User: The target is a bacterial cytoplasmic protein, possibly a single domain of it: MGTKHTHRFVETYDGMVAFGFSRDLDEKSLMVYLQKFSDDDLMHILIPRLSDREITELFDMLSNLMRKHLTDNEYHTHFLKEEAHLASTPP

The starting antibody Fv, numbered sequentially along its heavy (H:) and light (L:) chains, is: VH: EVKLVESGGGLVKPGGSLKLSCTASGIKLGPGWNSWVRQIPEKRLEWVASIELLGVTSYPDSVKGRFTISRDNVRNILYLQMSSLRSEDTALYYCARIGRESYWGQGTLVTVSS VL: DIVMTQAAFSNPVTLGTSASISCRSTKSVVDSDGDTFLYWYLQKPGQSPQLLIYQATKRASGVPDRFSSSGSGTDFTLRISRVEAEDVGVYYCAQVNNYTLTFGGGTKLEIK

Computed backbone of the complex, before any changes:
């Protein structure tokens, strides 16, 4: 299993992390927040403590955002990390 | 309606301590950049503490090491713990949300005097 | 550290005419991303400050279009066209850079 997934933004970003100043800063701050949340150590501690409802709500929110804002190709390329022949293999 | 209400001000001797509270309604404190700003009557505004989304705190040199900002996201309360108070800390202390959405409380008066 | 400087008083203005209020910083207030977090606040007598302008040029919600702001880098100007009696108060510029918030000394708007 190679290094398909990367978390470089949180490691190199040196600006402010703050919501409410500008849309651009909100977006960068959210990227930092999500990459910190997805840290393996944090997830191993946090995920087992969630209720069944909280787990379902997180899955639903994340899935709905991807369905709403990504094309099928972007989903398969960037989330699933599949090679770029996806247009010839419809769901 | 968004409302910020400060409390906990009063008279304190030099070297003493005081903890201010700011109760917020109509807005969640957690996502925003929330600050304490003080003002001596008819003088300039002076920033004294801020806390951001991740809980990182910031202070000017004038209060660093003496003041501590914190928040309780469940109760939606912002705090300012002040210690080693000096006469120059006498001011009206505002709770404020800084950003494109800006909200200020009415302030709570802190008087540091022998 | 960045110091924000304002004159303590505007030139007195006649109601219905224009006023300009200047703010100068000792260093550029443009951050590493090219953003300018420069704010204008109005403090009316006996009230808490209220936001007029954010991001140097953008009007806050509910602020009339007779308020505008311009400038860049180290020099910023708030302009009030058609000054009204309700505009009386002290105008503060403020900036945020690297988690540091700095206010100017405030400029009192005077009506003739």
């Amino acid at each position: 299993m190679g290094t398909k997934h990367t978390h470089r933004f949180v490691e190199t970003y040196d600006g402010m992390v703050a919501f409410g100043f500008s849309r651009d800063l909100d977006e960068k701050s959210l990227m930092v927040y999500l990459q910190k949340f997805s840290d393996d150590d944090l997830m191993h501690i946090l995920i087992p403590r969630l209720s069944d409802r909280e787990i379902t709500e997180l899955f639903d929110m994340l899935s709905n955002l991807m369905r709403k804002h990504l094309t099928d190709n972007e989903y398969h390329t960037h989330f699933l990390k599949e090679e770029a022949h996806l247009a010839s293999t419809p769901p | 309606e968004v409302k910020l209400v400060e409390s906990g001000g009063g008279l304190v001797k030099p070297g003493g301590s005081l903890k201010l509270s700011c109760t917020a309604s109509g807005i969640k404190l957690g996502p925003g950049w929330n600050s304490w700003v003080r003002q001596i009557p008819e003088k300039r505004l002076e920033w004294v503490a801020s806390i951001e989304l991740l809980g990182v705190t910031s202070y000017p040199d004038s209060v660093k090491g003496r003041f501590t900002i914190s928040r309780d996201n469940v109760r939606n309360i912002l705090y300012l713990q002040m210690s080693s108070l000096r006469s120059e800390d006498t001011a009206l202390y505002y709770c404020a949300r800084i950003g494109r959405e800006s909200y200020w409380g009415q302030g709570t008066l802190v008087t540091v005097s022998s | 550290d960045i110091v924000m400087t304002q004159a303590a008083f505007s030139n007195p203005v006649t109601l219905g005419t224009s006023a300009s209020i200047s703010c100068r910083s000792t260093k550029s207030v443009v951050d590493s991303d090219g953003d300018t977090f420069l704010y204008w606040y109005l403090q009316k007598p006996g009230q808490s400050p209220q936001l007029l302008i954010y991001q140097a040029t953008k009007r806050a919600s509910g602020v009339p279009d007779r308020f505008s702001s311009s400038g860049s880098g180290t020099d910023f100007t708030l302009r009030i066209s058609r000054v009204e009696a309700e505009d009386v108060g002290v105008y503060y510029c403020a900036q945020v850079n690297n988690y540091t918030l700095t206010f100017g000394g405030g400029t009192k708007l005077e009506i003739k």

Advisor: Every structure and outcome here comes from computational prediction, with no binding measured.

User: What does H:R100->K do?

Advisor: Predicted binding is about the same. In CDR-H3, either residue rests against the target's G20 and forms a backbone hydrogen bond with it, which needs no particular side chain. The starting design remains the reference.

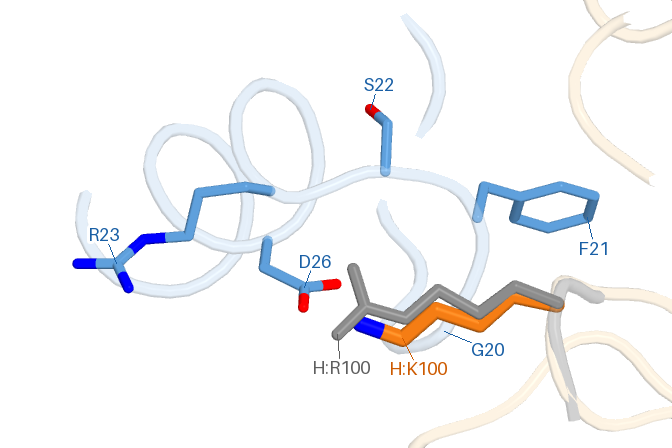
H:R100->K beside G20, F21, S22 and D26, with the old side chain gray, the new one orange and target residues blue. In every panel, a dashed line is a polar contact in that particular model; only those that persist from model to model count as bonds in the text.

User: How about H:L54->R in CDR-H2?

Advisor: The variant ranks about level and is set aside. Leucine lies against V17, Y33 and K36, whereas arginine touches V17 and V32 and hydrogen-bonds to the G15 backbone. L:Y99 also shifts its backbone hydrogen bond from V17 to G15. The gains and losses seem to cancel.

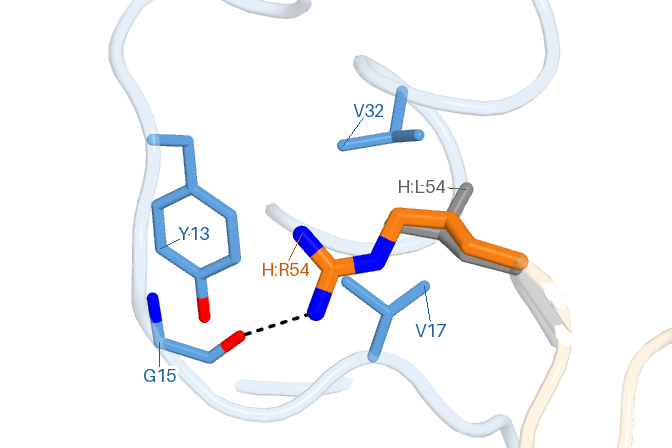
H:L54->R near G15, V17 and V32, with the old binder overlaid on the new pose.

User: And L:F37->Y in CDR-L1?

Advisor: Predicted affinity holds steady, so phenylalanine stays. Both rings contact M16, F21 and S22. The hydroxyl adds a hydrogen bond to S22, perhaps offset by the loss of L25 contact and of the salt bridge between L:D33 and K28.

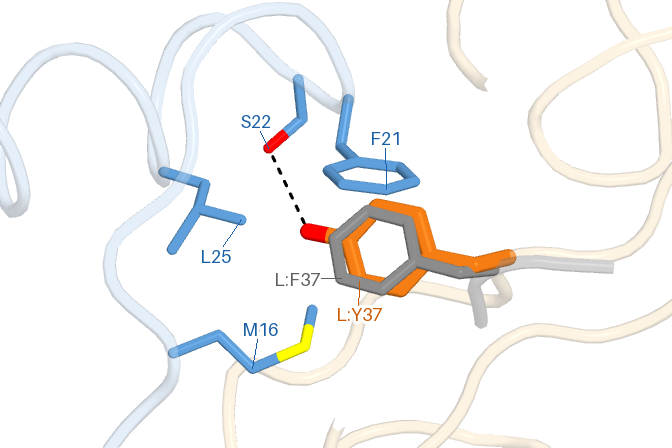
L:F37->Y among M16, F21, S22 and L25.

User: What about L:D33->L + L:V96->A + L:Y99->D?

Advisor: The ranking hardly moves, and the reference stands. L:L33 trades the K28 salt bridge for packing against Y13 and K28, and removes a negative charge near D24. In CDR-L3, L:A96 keeps F21 but loses M16, while L:D99 has no lasting contact. New heavy-chain backbone bonds to V17 and F21 may compensate.

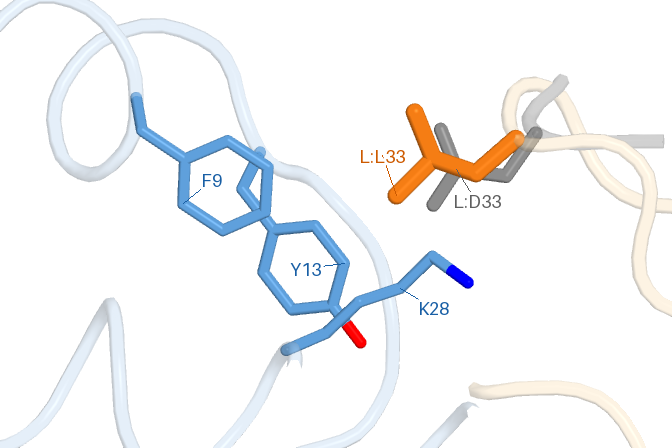
L:D33->L near Y13 and K28, with the old binder overlaid on the new pose.

User: What happens with L:Y99->K alone?

Advisor: Predicted binding is stronger, making this the reference. Tyrosine sits against M16 and bonds to the V17 backbone, while lysine only grazes D14, G15 and M16. H:W33 and H:E52 now reach M16, and H:E52 takes over the V17 bond. Removing the ring may let this target loop settle against the heavy chain, and a positive charge may suit nearby D14.

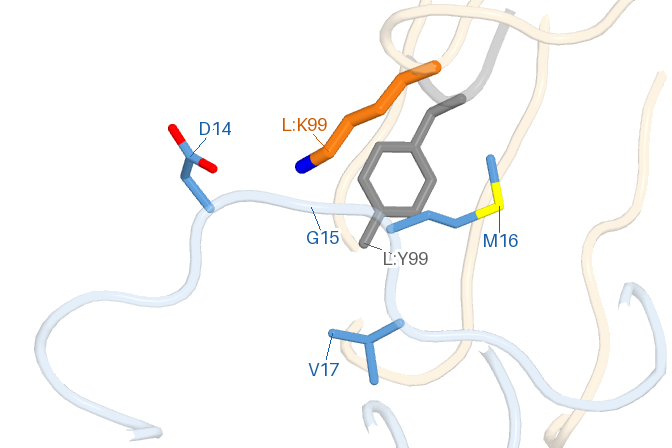
L:Y99->K beside D14, G15, M16 and V17.

User: Next is H:P31->I + H:E52->F + L:V96->I.

Advisor: Predicted affinity falls, so none is kept. H:I31 preserves proline's F19 contacts in CDR-H1, and L:I96 still meets F21. H:F52 retains M16, but its ring cannot supply glutamate's hydrogen bond to V17. L:F37 and L:Q55 also leave S22. The added bulk may disturb the fit, though no single change can be blamed.

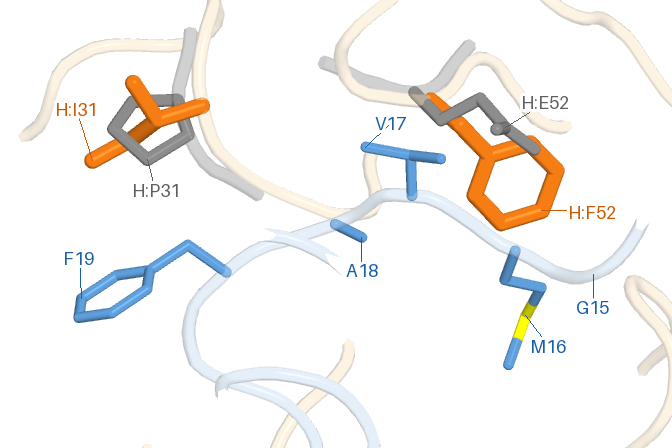
H:E52->F and H:P31->I along the target stretch from G15 to F19.

User: What of H:L53->A + H:I98->R + H:R100->E + L:K99->W?

Advisor: This ranks far lower and is dropped. Its pose is too uncertain to read new contacts from. In the reference, H:L53 covers V17, F19 and Y33, H:I98 touches F21, and H:R100 now forms a salt bridge with D26. Plausibly, alanine gives up hydrophobic packing, arginine puts charge against a ring, and glutamate repels D26. Tryptophan also returns bulk to L:99.

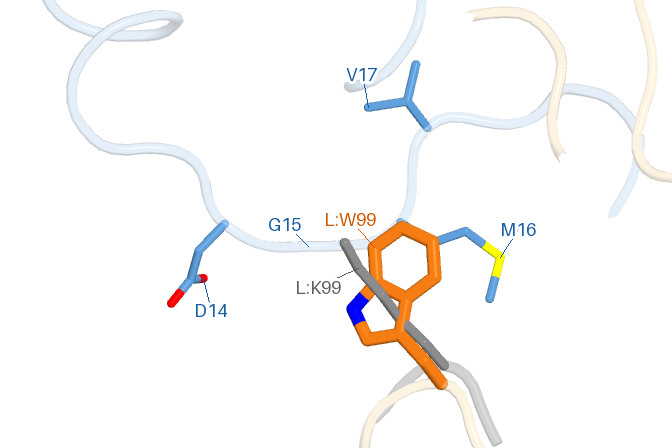
L:K99->W near D14, G15, M16 and V17, with the variant overlaid on the earlier design's pose.

User: How does H:W33->F + H:E52->L + L:S32->K + L:D35->E fare?

Advisor: It ranks higher and becomes the reference. H:F33 keeps tryptophan's contacts with M16 and F21 but releases A18. H:L52 covers M16 and A18, giving up the V17 hydrogen bond, so that bond appears dispensable. L:K32 forms a salt bridge with D14 where serine had no stable contact, and the longer L:E35 hydrogen-bonds to S22, though it remains near the negative D24.

L:F37, L:V96 and L:K99 also close in on M16, while the contact of H:I98 with F21 and the K28 salt bridge are lost. Better enclosure of the methionine and the new polar pairs could both help, but the credit belongs to the set.

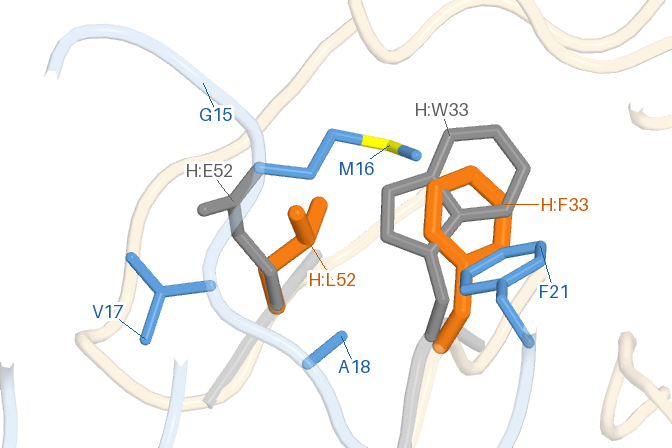
H:W33->F and H:E52->L around M16, A18 and F21.

User: And H:F33->I + H:R100->Y + L:Q55->I?

Advisor: Predicted binding is weaker, and the reference is unchanged. H:I33 holds M16 and F21 and adds A18, while L:I55 in CDR-L2 still touches S22. H:Y100 adds a backbone bond to F21 but replaces the D26 salt bridge with a hydrogen bond. L:F37 loses M16, S22 and L25. These losses may outweigh the additions.

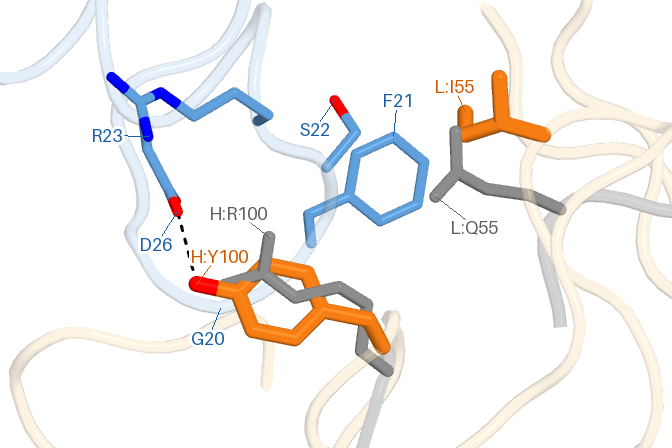
H:R100->Y and L:Q55->I near G20, F21, S22 and D26.

User: What does H:L53->F do by itself?

Advisor: The variant ranks lower, so leucine stays. Phenylalanine keeps the V17 backbone bond and the same neighbors, V17, F19 and Y33, so the contacts do not explain the drop. A rigid ring may fit this spot less well than leucine.

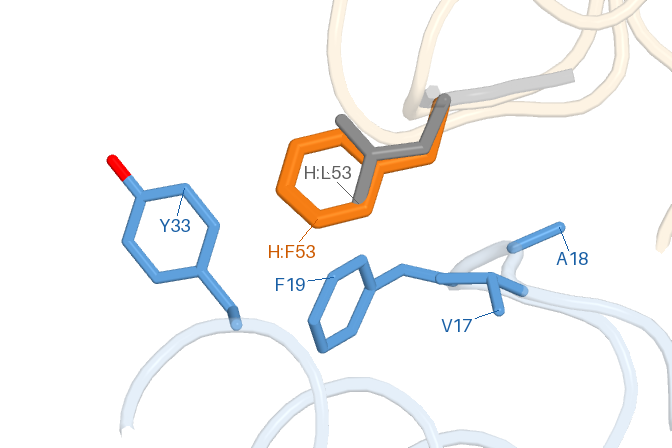
H:L53->F among V17, A18, F19 and Y33.

User: How about H:P31->K + H:L53->Y + L:K32->R + L:D33->E?

Advisor: Predicted affinity falls sharply, and the set is discarded. H:K31 loses the F19 backbone bond and only brushes that residue. H:Y53 keeps its hydrophobic neighbors but loses the V17 backbone bond. L:R32 no longer pairs with D14. L:E33 gains Y13 and a salt bridge to K28, apparently too little to compensate.

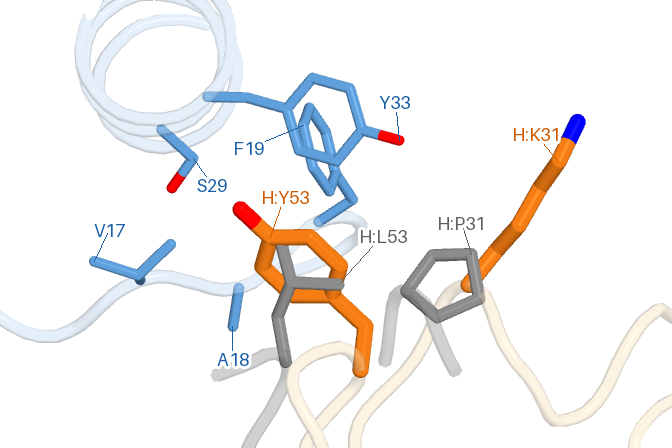
H:L53->Y and H:P31->K near V17, A18, F19 and Y33.

User: What about H:N34->I + L:D31->N + L:A56->V + L:K99->N?

Advisor: Predicted binding is essentially unchanged, so the reference stays. The first three positions have no lasting target contact before or after. L:N99 loosens lysine's contact with M16 and L:Q55 leaves S22, while H:R97 gains a bond to the F19 backbone and L:D33 pairs with K28 again. Lysine at L:99 therefore seems replaceable in this setting.

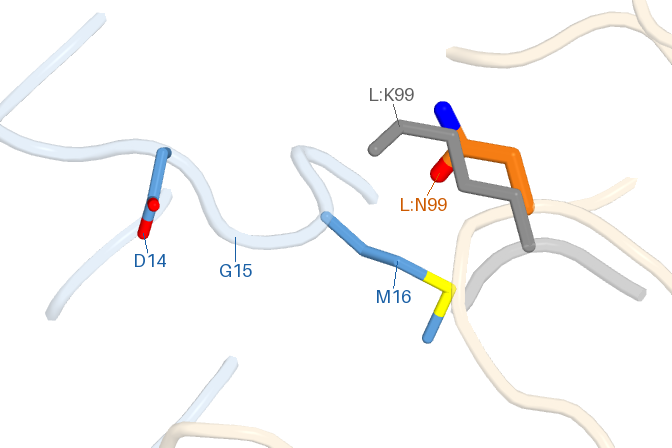
L:K99->N beside D14, G15 and M16.

User: And H:G30->E + L:V29->I + L:D31->N?

Advisor: Predicted affinity rises, and this becomes the reference. None of these positions steadily touches the target, with either the old or the new residue. L:D33 regains the K28 salt bridge while moving near D24, but that bridge also returns in the previous variant without a gain. The contacts leave the result unexplained, though an indirect effect on CDR-H1 or CDR-L1 shape is possible.

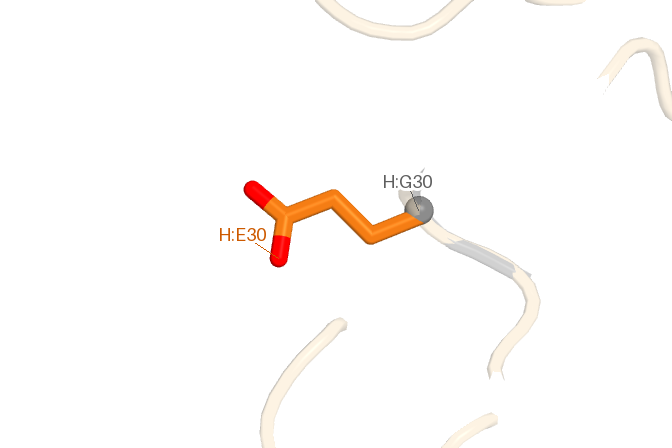
H:G30->E, with no target residue close enough to draw.

User: What does H:S102->T do?

Advisor: It ranks about the same and is not kept. Neither residue at this CDR-H3 position engages the target, so the extra methyl group probably has little to act on.

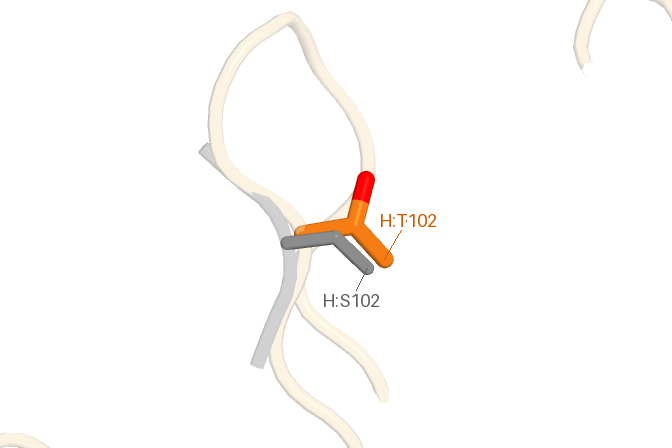
H:S102->T, with no target residue near enough to show.

User: How does H:P31->F + H:L53->H + H:R100->I + L:F37->Y fare?

Advisor: Predicted binding is much weaker, and the reference holds. H:F31 still touches F19 but loses its backbone bond, and H:H53 loses V17 altogether. H:I100 keeps the G20 backbone bond but gives up S22 and the D26 salt bridge. L:Y37 bonds to S22 and loses M16, while the bonds from L:D33 to K28 and L:E35 to S22 disappear. L:F37->Y is neutral alone in the starting design, which casts suspicion on the heavy-chain changes.

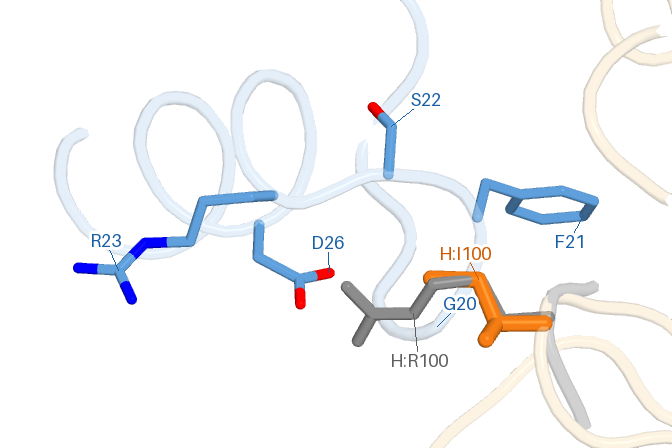
H:R100->I near G20, F21, S22 and D26.

User: Which design is best overall?

Advisor: The one carrying L:Y99->K, then H:W33->F + H:E52->L + L:S32->K + L:D35->E, then H:G30->E + L:V29->I + L:D31->N. It ranks far higher than the start, with moderate confidence in its predicted interface.

Its sequence is: VH: EVKLVESGGGLVKPGGSLKLSCTASGIKLEPGFNSWVRQIPEKRLEWVASILLLGVTSYPDSVKGRFTISRDNVRNILYLQMSSLRSEDTALYYCARIGRESYWGQGTLVTVSS VL: DIVMTQAAFSNPVTLGTSASISCRSTKSIVNKDGETFLYWYLQKPGQSPQLLIYQATKRASGVPDRFSSSGSGTDFTLRISRVEAEDVGVYYCAQVNNKTLTFGGGTKLEIK

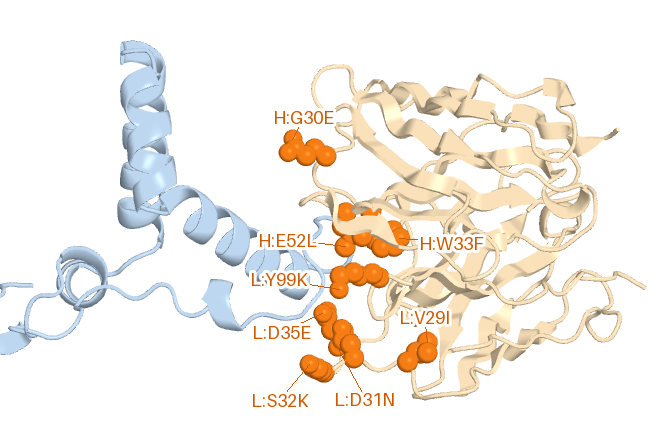
The final complex, with the target pale blue, the binder pale orange and side chains that differ from the start as orange spheres.

User: What does this target want from a binder?

Advisor: The predictions favor a hydrophobic cradle for the loop from D14 to S22. H:F33, L:F37 and L:V96 contact both M16 and F21, helped by H:L52 at M16 and L:Y39 at F21. Leucine at H:53 suits V17, F19 and Y33, while H:P31, H:L53 and H:R100 hold the backbone at F19, V17 and G20.

Around that core, the best design places positive side chains at L:32 and H:100 for D14 and D26, an acidic one at L:33 for K28, and a hydrogen-bond acceptor at L:35 for S22. Lysine is favored over tyrosine at L:99.

The predictions argue against a ring at H:53. They also disfavor replacing H:P31 or removing the positive charge at H:100, although those changes appear only in combinations. An added hydrogen bond brings no reliable gain when existing packing is lost in exchange.